Q: The target is the bacterial endoribonuclease YoeB: MASFLSKQAKKDAKKIASSGLKSQAQTLLEILQTNPYQPPYEKLVGNLAGYYSRRINIQHRLVYEIHEQERIVRVLRMWTHYE
The starting binder is an antibody Fv: VH: EVQLVESGAEVKKPGASVKVSCKASGYTFTDYGITWVRQAPGQGLEWMGWIDASLEASNYAQRLQGRVTMTTDTSTSTAYMELRSLRSDDTAVYYCARGSSLFTRKRENGFDPWGQGTLVTVSS VL: DIQMTQSPSSLSASVGDRVTITCRASQSVDDVLNWYQQKPGKAPKLLISAASNLQSGVPSRFSGSGSGTDFTLTISSLQPDDFATYYCQQGDYKPLTFGQGTKLEIK

Computed backbone of the complex, before any changes:
């Protein structure tokens, strides 16, 4: 599947790279291209139904949606804090 | 107290547009998303879509795709729902409601609180 | 789209009665099922999330159960404040969908 980054996810990717997490994020992007359903991942619910989440590290997540008909994975964010 | 306060009732002609506002208070606006739900007179509840206050992303119900736009203004803690090309069957009470966002670590099921509702009447 | 079917569509009951409302999903929604109460002219109010989690400030006479496709909302001893319309809502799949509602009236 092809990966597609939102405008915000592109900005997030720059911050991730400058934080030393580029290789971890790259690994997740490769997984999404090969099989976006490969565990581990979290299926989000409620307001967030239709989105999926994977950990970059203990504090950072990559959030995406899968467009199966178009064979596209759309990456929405790569940075989440709850503080 | 957590509150969502919506703009006043509107009367529109077919083909016009309406933009309903939803002002939030009592919580950190960017920690949550806003969901829009409408209810035609005497009918049940219909999910219209959702916007995350911190994302550049929204999801709309398929039957409204192309006619609806949801936006936020974080400087005023206000969400907006615009519905274009109005038809008489768009007559309904339009509710905003708070739900989870990506910035909350707590996965929330359901919507709480809700705005008081905005009646939009579409008639010639 | 996931169809949510409530039963009954309406019922009449007396104060003190035990009331059970059911909700059936057209496919499994795990436990991602919410219950709302709506009184005439008012916005819906969240009662129960995730099938069984009672929301803060909701009386303990309300309870929810079920998973997969079959869910119930129970009011153990009906009070005057409980006469309203009740909706179930699944949150597992987009688009989010509501049941058609159950109107609870005073007998």
């Amino acid at each position: 599947m092809a990966s597609f980054l939102s405008k915000q996810a592109k900005k997030d990717a720059k911050k991730i790279a400058s934080s030393g997490l580029k290789s971890q994020a790259q690994t997740l992007l490769e997984i999404l291209q090969t099989n976006p359903y490969q565990p581990p991942y979290e299926k989000l619910v409620g307001n967030l139904a239709g989105y999926y989440s994977r950990r970059i590290n203990i504090q950072h997540r990559l959030v995406y949606e899968i467009h199966e008909q178009e064979r596209i994975v759309r990456v929405l964010r790569m940075w989440t804090h709850y503080e | 107290e957590v509150q969502l306060v919506e703009s006043g009732a509107e009367v529109k002609k077919p083909g016009a547009s309406v933009k309903v506002s939803c002002k939030a208070s009592g919580y950190t606006f960017t920690d949550y998303g806003i969901t829009w739900v409408r209810q035609a007179p005497g009918q049940g509840l219909e999910w219209m879509g959702w916007i995350d206050a911190s994302l550049e992303a929204s999801n709309y119900a398929q039957r409204l795709q192309g006619r609806v736009t949801m936006t936020t203004d974080t400087s005023t803690s206000t969400a907006y729902m615009e519905l274009r090309s109005l038809r008489s069957d768009d007559t309904a009470v339009y509710y905003c409601a708070r739900g989870s966002s990506l910035f909350t670590r707590k996965r929330e099921n359901g919507f709480d609180p809700w705005g008081q509702g905005t009646l939009v009447t579409v008639s010639s | 789209d996931i169809q949510m079917t409530q039963s009954p569509s309406s019922l009449s009951a007396s104060v003190g009665d035990r009331v059970t409302i059911t909700c059936r999903a057209s496919q499994s929604v795990d436990d991602v099922l919410n219950w709302y109460q709506q009184k005439p002219g008012k916005a819906p109010k969240l009662l129960i999330s995730a099938a069984s989690n009672l929301q803060s400030g909701v009386p303990s006479r309300f309870s929810g159960s079920g998973s997969g496709t079959d869910f119930t909302l129970t009011i153990s001893s009906l009070q005057p404040d409980d006469f309203a319309t009740y909706y179930c809502q699944q949150g597992d799949y987009k688009p989010l969908t509501f049941g058609q509602g159950t109107k609870l009236e005073i007998k």
Where do they meet?

A: Mainly at the target's K43–Y51 loop and neighbouring strand residues V63 and R77. Numbering is sequential along each chain. All structures and binding changes here are computed, not measured.

Q: The starting design is the parent. If I introduce heavy-chain S100->T + light-chain L96->F, does predicted binding go down?

A: Yes, sharply, so the parent stays. In it, heavy-chain S100 hydrogen-bonds through its backbone to target N47, and light-chain L96 rests on target G46. The new design has no reliable pose. Added bulk may crowd this loop, though neither mutation is tested alone.

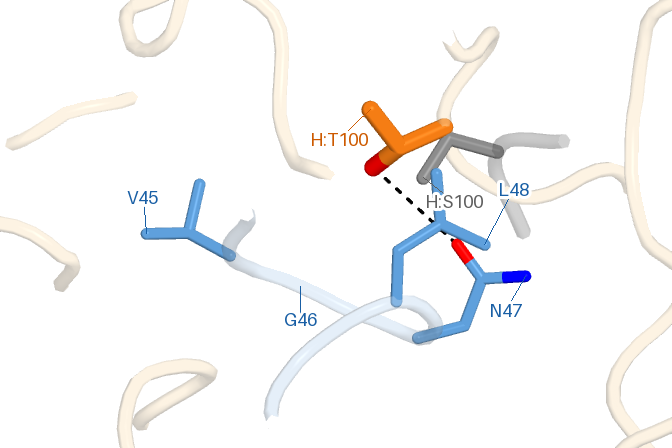
Heavy-chain S100->T near target G46 and N47, with the old side chain gray, the new one orange and target residues blue. In every panel, a dashed line is a polar contact in that particular model; the description keeps to bonds found in a majority of the models.

Q: Does heavy-chain L102->Y + T104->S hurt or help predicted binding?

A: Neither, so the parent stays. In CDR-H3, leucine 102 lies against target L48 and V63. Tyrosine instead meets target R61, V63 and W79, hydrogen-bonding to W79, while position 104 makes no lasting contact either way. Heavy-chain T35 loses its bond to target N47, so gains and losses may cancel.

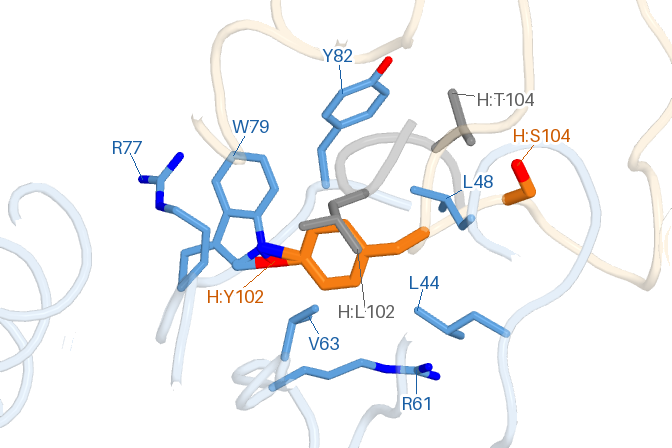
Heavy-chain L102->Y + T104->S with target L48, R61, V63 and W79.

Q: Is predicted binding better after heavy-chain L55->G + light-chain L96->Y?

A: No, it's far worse, with no dependable pose, and both are dropped. Glycine removes the CDR-H2 side chain that leans on target R77, while tyrosine again puts a ring where leucine meets target G46. Either could be responsible.

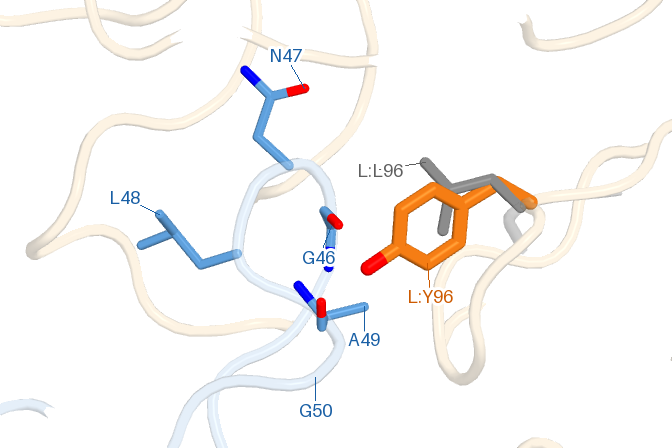
Light-chain L96->Y, laid onto the parent's pose, near target G46 and N47.

Q: How would the prediction tag heavy-chain G33->E + F111->S: better, worse or tie?

A: Worse, by a lot, and the parent stays. Both original residues just graze target N47. The new pose is uncertain, but glutamate may bring a charge into tight quarters, and serine may leave a cavity.

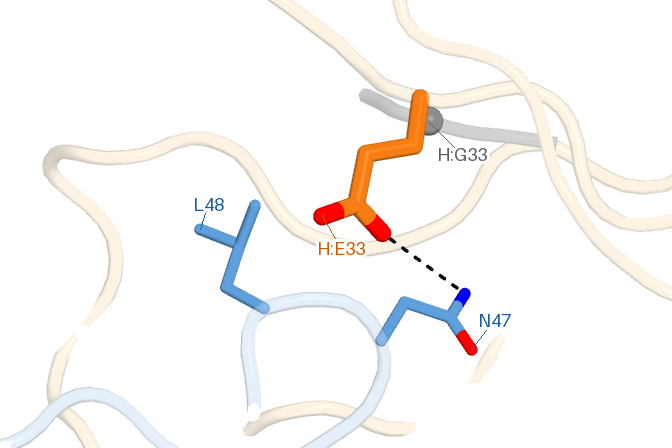
Heavy-chain G33->E beside target N47 and L48.

Q: If I introduce heavy-chain G33->Y + R107->E, does modelled binding fall?

A: Yes, steeply, leaving no trustworthy pose, so neither is kept. Heavy-chain R107 has no stable target contact in the parent. Suspicion leans toward the large ring in CDR-H1 beside target N47, though the charge reversal could matter too.

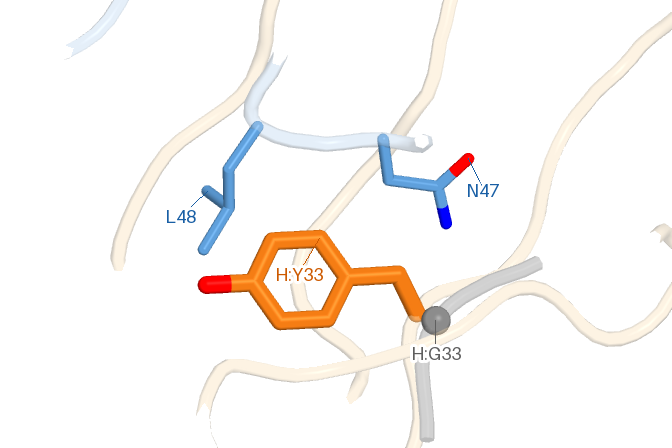
Heavy-chain G33->Y beside target N47 and L48.

Q: Is heavy-chain G33->V + F103->Y expected to hurt or help?

A: It hurts, and the parent stays. Heavy-chain F103 only brushes target R77 and W79–Y82, and the new design can't be placed reliably. Acidic, aromatic and now branched replacements for heavy-chain G33 all accompany losses, suggesting little room there.

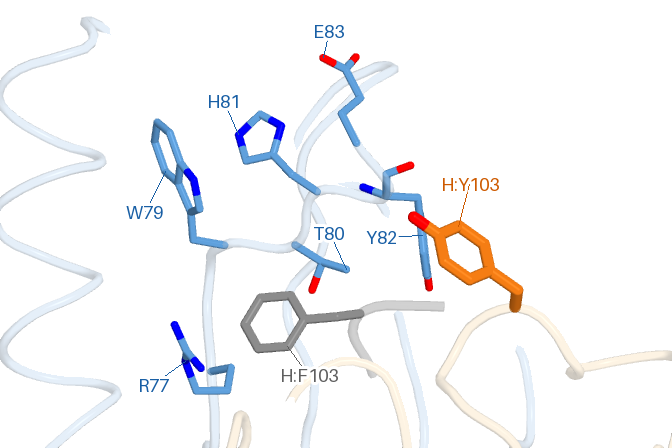
Heavy-chain F103->Y, laid onto the parent's pose, near target W79, H81 and Y82.

Q: Is computed binding better after heavy-chain F103->Y + light-chain G91->P?

A: No, much worse, and both are discarded. Light-chain G91 in CDR-L3 forms a backbone-to-backbone hydrogen bond with target G46. Proline restricts backbone shape and could disrupt it, but the pose is unresolved and the tyrosine may share the blame.

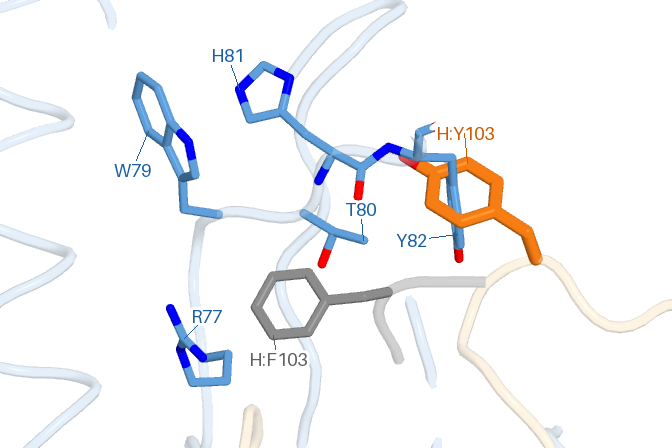
Heavy-chain F103->Y, laid onto the parent's pose, near target R77, W79 and H81.

Q: Tag the prediction for heavy-chain L102->F + light-chain V32->F: better, worse or tie?

A: Worse, with no convincing pose, so the parent stays. The leucine touches target L48 and V63, and the valine touches target V45. Since a design with tyrosine at heavy-chain 102 ties, the light-chain ring seems the likelier misfit.

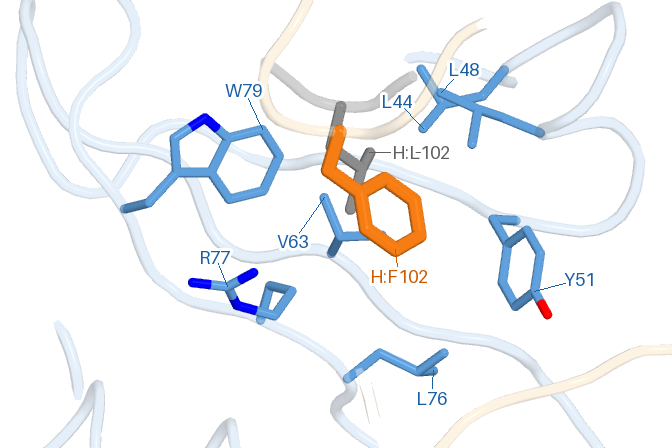
Heavy-chain L102->F among target L48, V63 and W79.

Q: If I introduce heavy-chain W50->N + D52->M, does predicted binding drop?

A: No, it rises, and this becomes the parent. In CDR-H2, tryptophan covers target N47, L48 and Y51, while aspartate makes no lasting contact. Now asparagine sits against target N47 and hydrogen-bonds to its backbone, and methionine covers target L48. Heavy-chain L55 gains target Y51, although heavy-chain T35 loses its bond to target N47. Giving polar and greasy target groups separate, matching partners plausibly helps.

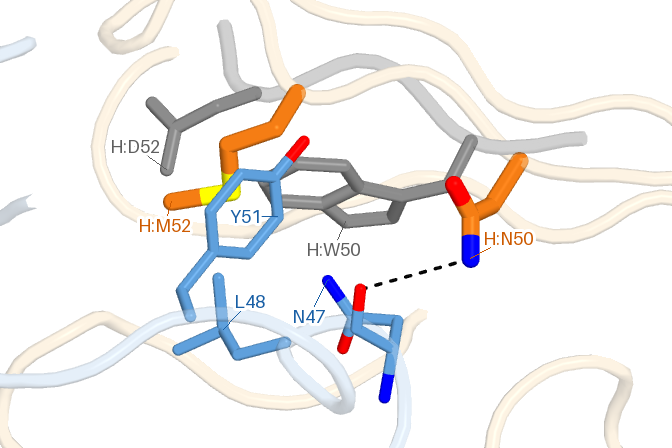
Heavy-chain W50->N + D52->M with target N47, L48 and Y51.

Q: Does heavy-chain S100->Q + F103->D hurt or help in the model?

A: It helps, giving a new parent. Serine's backbone bond to target N47 gives way to a light touch from glutamine. Phenylalanine lies on target W79 and H81 in the previous parent; aspartate keeps only H81 and sits near the like-charged target E83. These contacts don't explain the gain. Shifts elsewhere may contribute: heavy-chain E56 bonds to the backbone of target Q8, and heavy-chain M52 reaches target N47 and Y51.

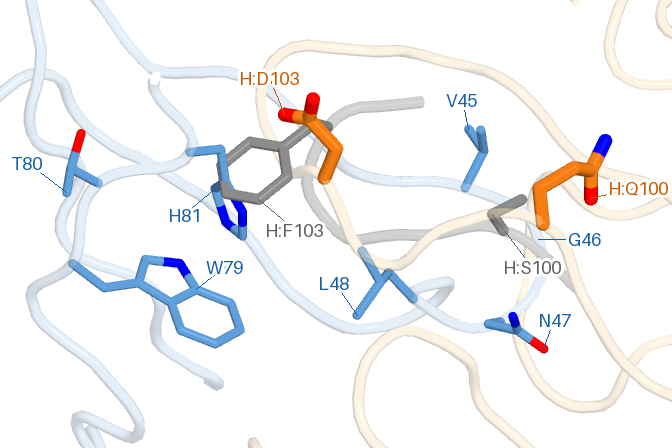
Heavy-chain S100->Q + F103->D with target N47, W79 and H81.

Q: Is predicted binding better after heavy-chain K106->R + R107->D?

A: Better, yes, and both carry forward. Lysine's salt bridge with target E83 goes. Arginine 106 instead hydrogen-bonds to the backbone of target K43 and lies on target V45, taking over that contact from position 107, where aspartate makes none. Arginine's long stem and polar tip seem suited to this double job. Heavy-chain L102 also gains target V63 and W79.

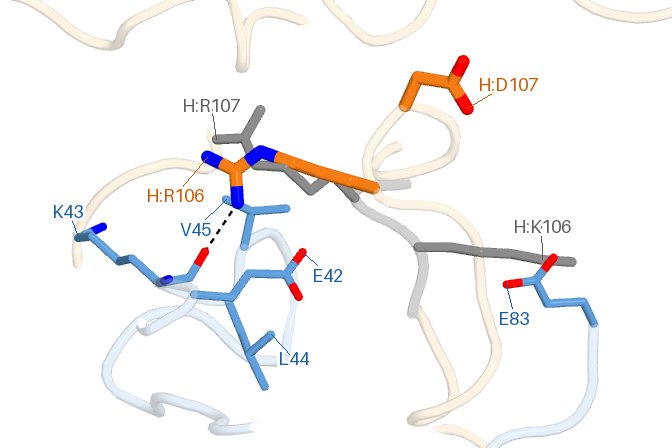
Heavy-chain K106->R + R107->D with target K43, V45 and E83.

Q: Which predicted tag fits heavy-chain S101->I + R106->M: better, worse or tie?

A: Worse, by a wide margin, so the parent stays. Serine grazes target L48 and arginine holds target K43 and V45, but neither replacement keeps a stable contact. Methionine lacks arginine's hydrogen-bonding tip, a plausible cause. Heavy-chain Q100 also loses its backbone bond to target N47.

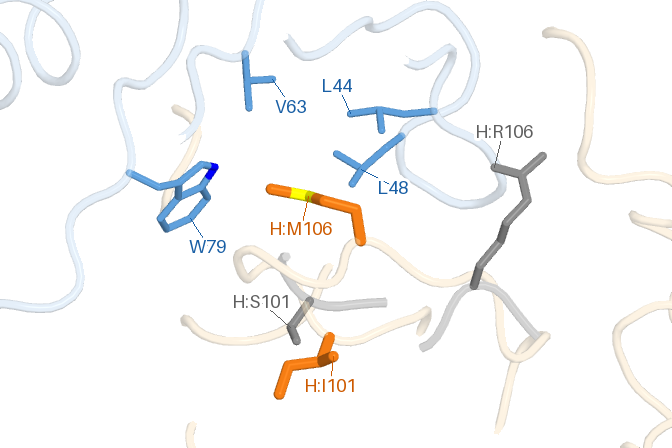
Heavy-chain S101->I + R106->M near target L44, L48 and V63, with the parent laid onto the new pose.

Q: If I introduce heavy-chain Q100->S + D103->Y, does expected binding go down?

A: Yes, it drops, and neither is kept. In the current parent, glutamine bonds to target N47 through its own backbone and also reaches N47's backbone; serine keeps only the former. Aspartate hydrogen-bonds to target W79, H81 and the backbone of Y82, whereas tyrosine merely rests on W79. Those lost polar links probably matter.

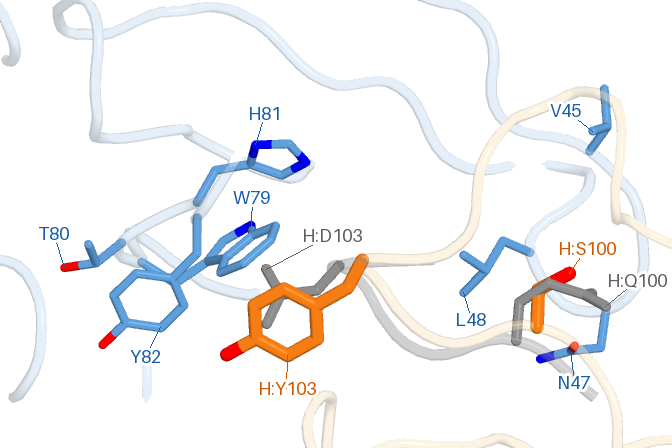
Heavy-chain Q100->S + D103->Y with target N47, W79, H81 and Y82.

Q: Does heavy-chain T30->A + N109->S hurt or help computed binding?

A: Neither, so the parent stays. Position 30 has no persistent target contact either way, and serine touches target V45 as asparagine does, apparently preserving what matters.

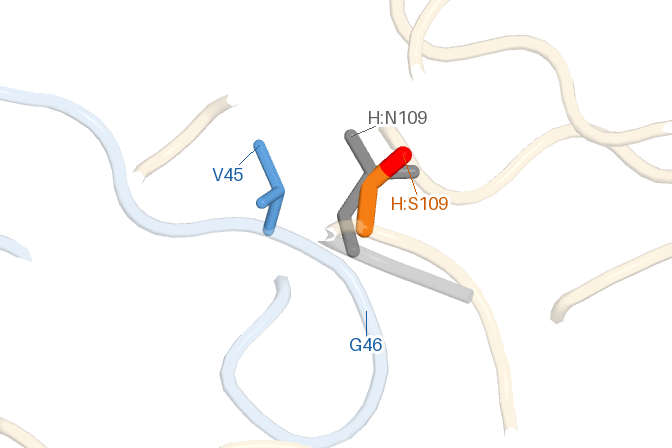
Heavy-chain N109->S beside target V45 and G46.

Q: Is modelled binding better after light-chain D30->Y + Y93->S?

A: Not better; about unchanged, and the parent stays. Position 30 stays unengaged, and either residue at 93 only skims target K43 and A49. Both seem peripheral.

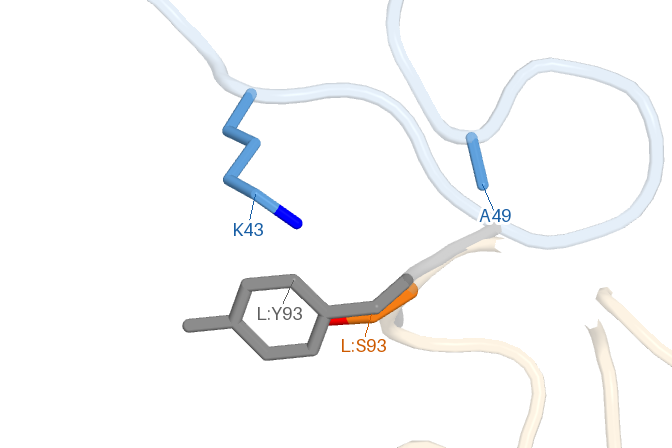
Light-chain Y93->S near target K43 and A49.

Q: Which design comes out best?

A: The one carrying heavy-chain W50->N + D52->M + S100->Q + F103->D + K106->R + R107->D. It is predicted to bind far better than the start, with a confidently modelled interface: VH: EVQLVESGAEVKKPGASVKVSCKASGYTFTDYGITWVRQAPGQGLEWMGNIMASLEASNYAQRLQGRVTMTTDTSTSTAYMELRSLRSDDTAVYYCARGQSLDTRRDENGFDPWGQGTLVTVSS VL: DIQMTQSPSSLSASVGDRVTITCRASQSVDDVLNWYQQKPGKAPKLLISAASNLQSGVPSRFSGSGSGTDFTLTISSLQPDDFATYYCQQGDYKPLTFGQGTKLEIK

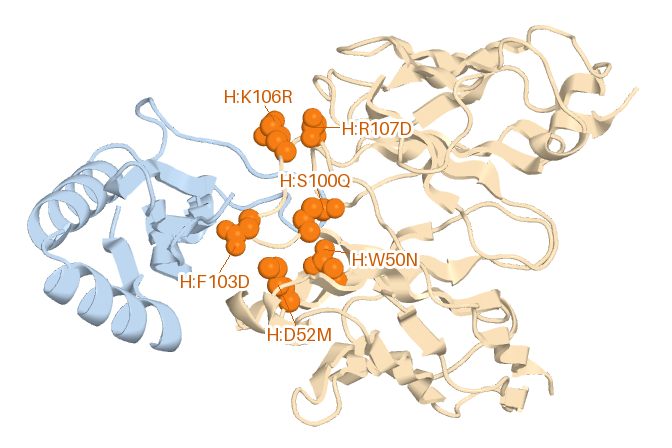
The final complex, with the target pale blue, the binder pale orange and the side chains that differ from the start as orange spheres.

Q: What does this target want from a binder?

A: The predictions favor close, chemically matched partners for its K43–Y51 loop. Polar heavy-chain N50 and Q100 meet target N47, while hydrophobic heavy-chain M52, L55 and L102 cover the patch of target L48, Y51, V63 and L76. Heavy-chain D103 accepts hydrogen bonds around target W79–Y82, and heavy-chain R106 spans target K43 and V45. Light-chain V32 touches target V45, light-chain G91 pairs with target G46's backbone, and acidic light-chain D92 salt-bridges target K43.

They disfavor designs that enlarge heavy-chain G33, put rings at light-chain 32 or 96 or proline at light-chain 91, place tyrosine at heavy-chain 103, or strip away heavy-chain L55 or R106. Every design changes a pair of residues, so each single-position preference remains an inference.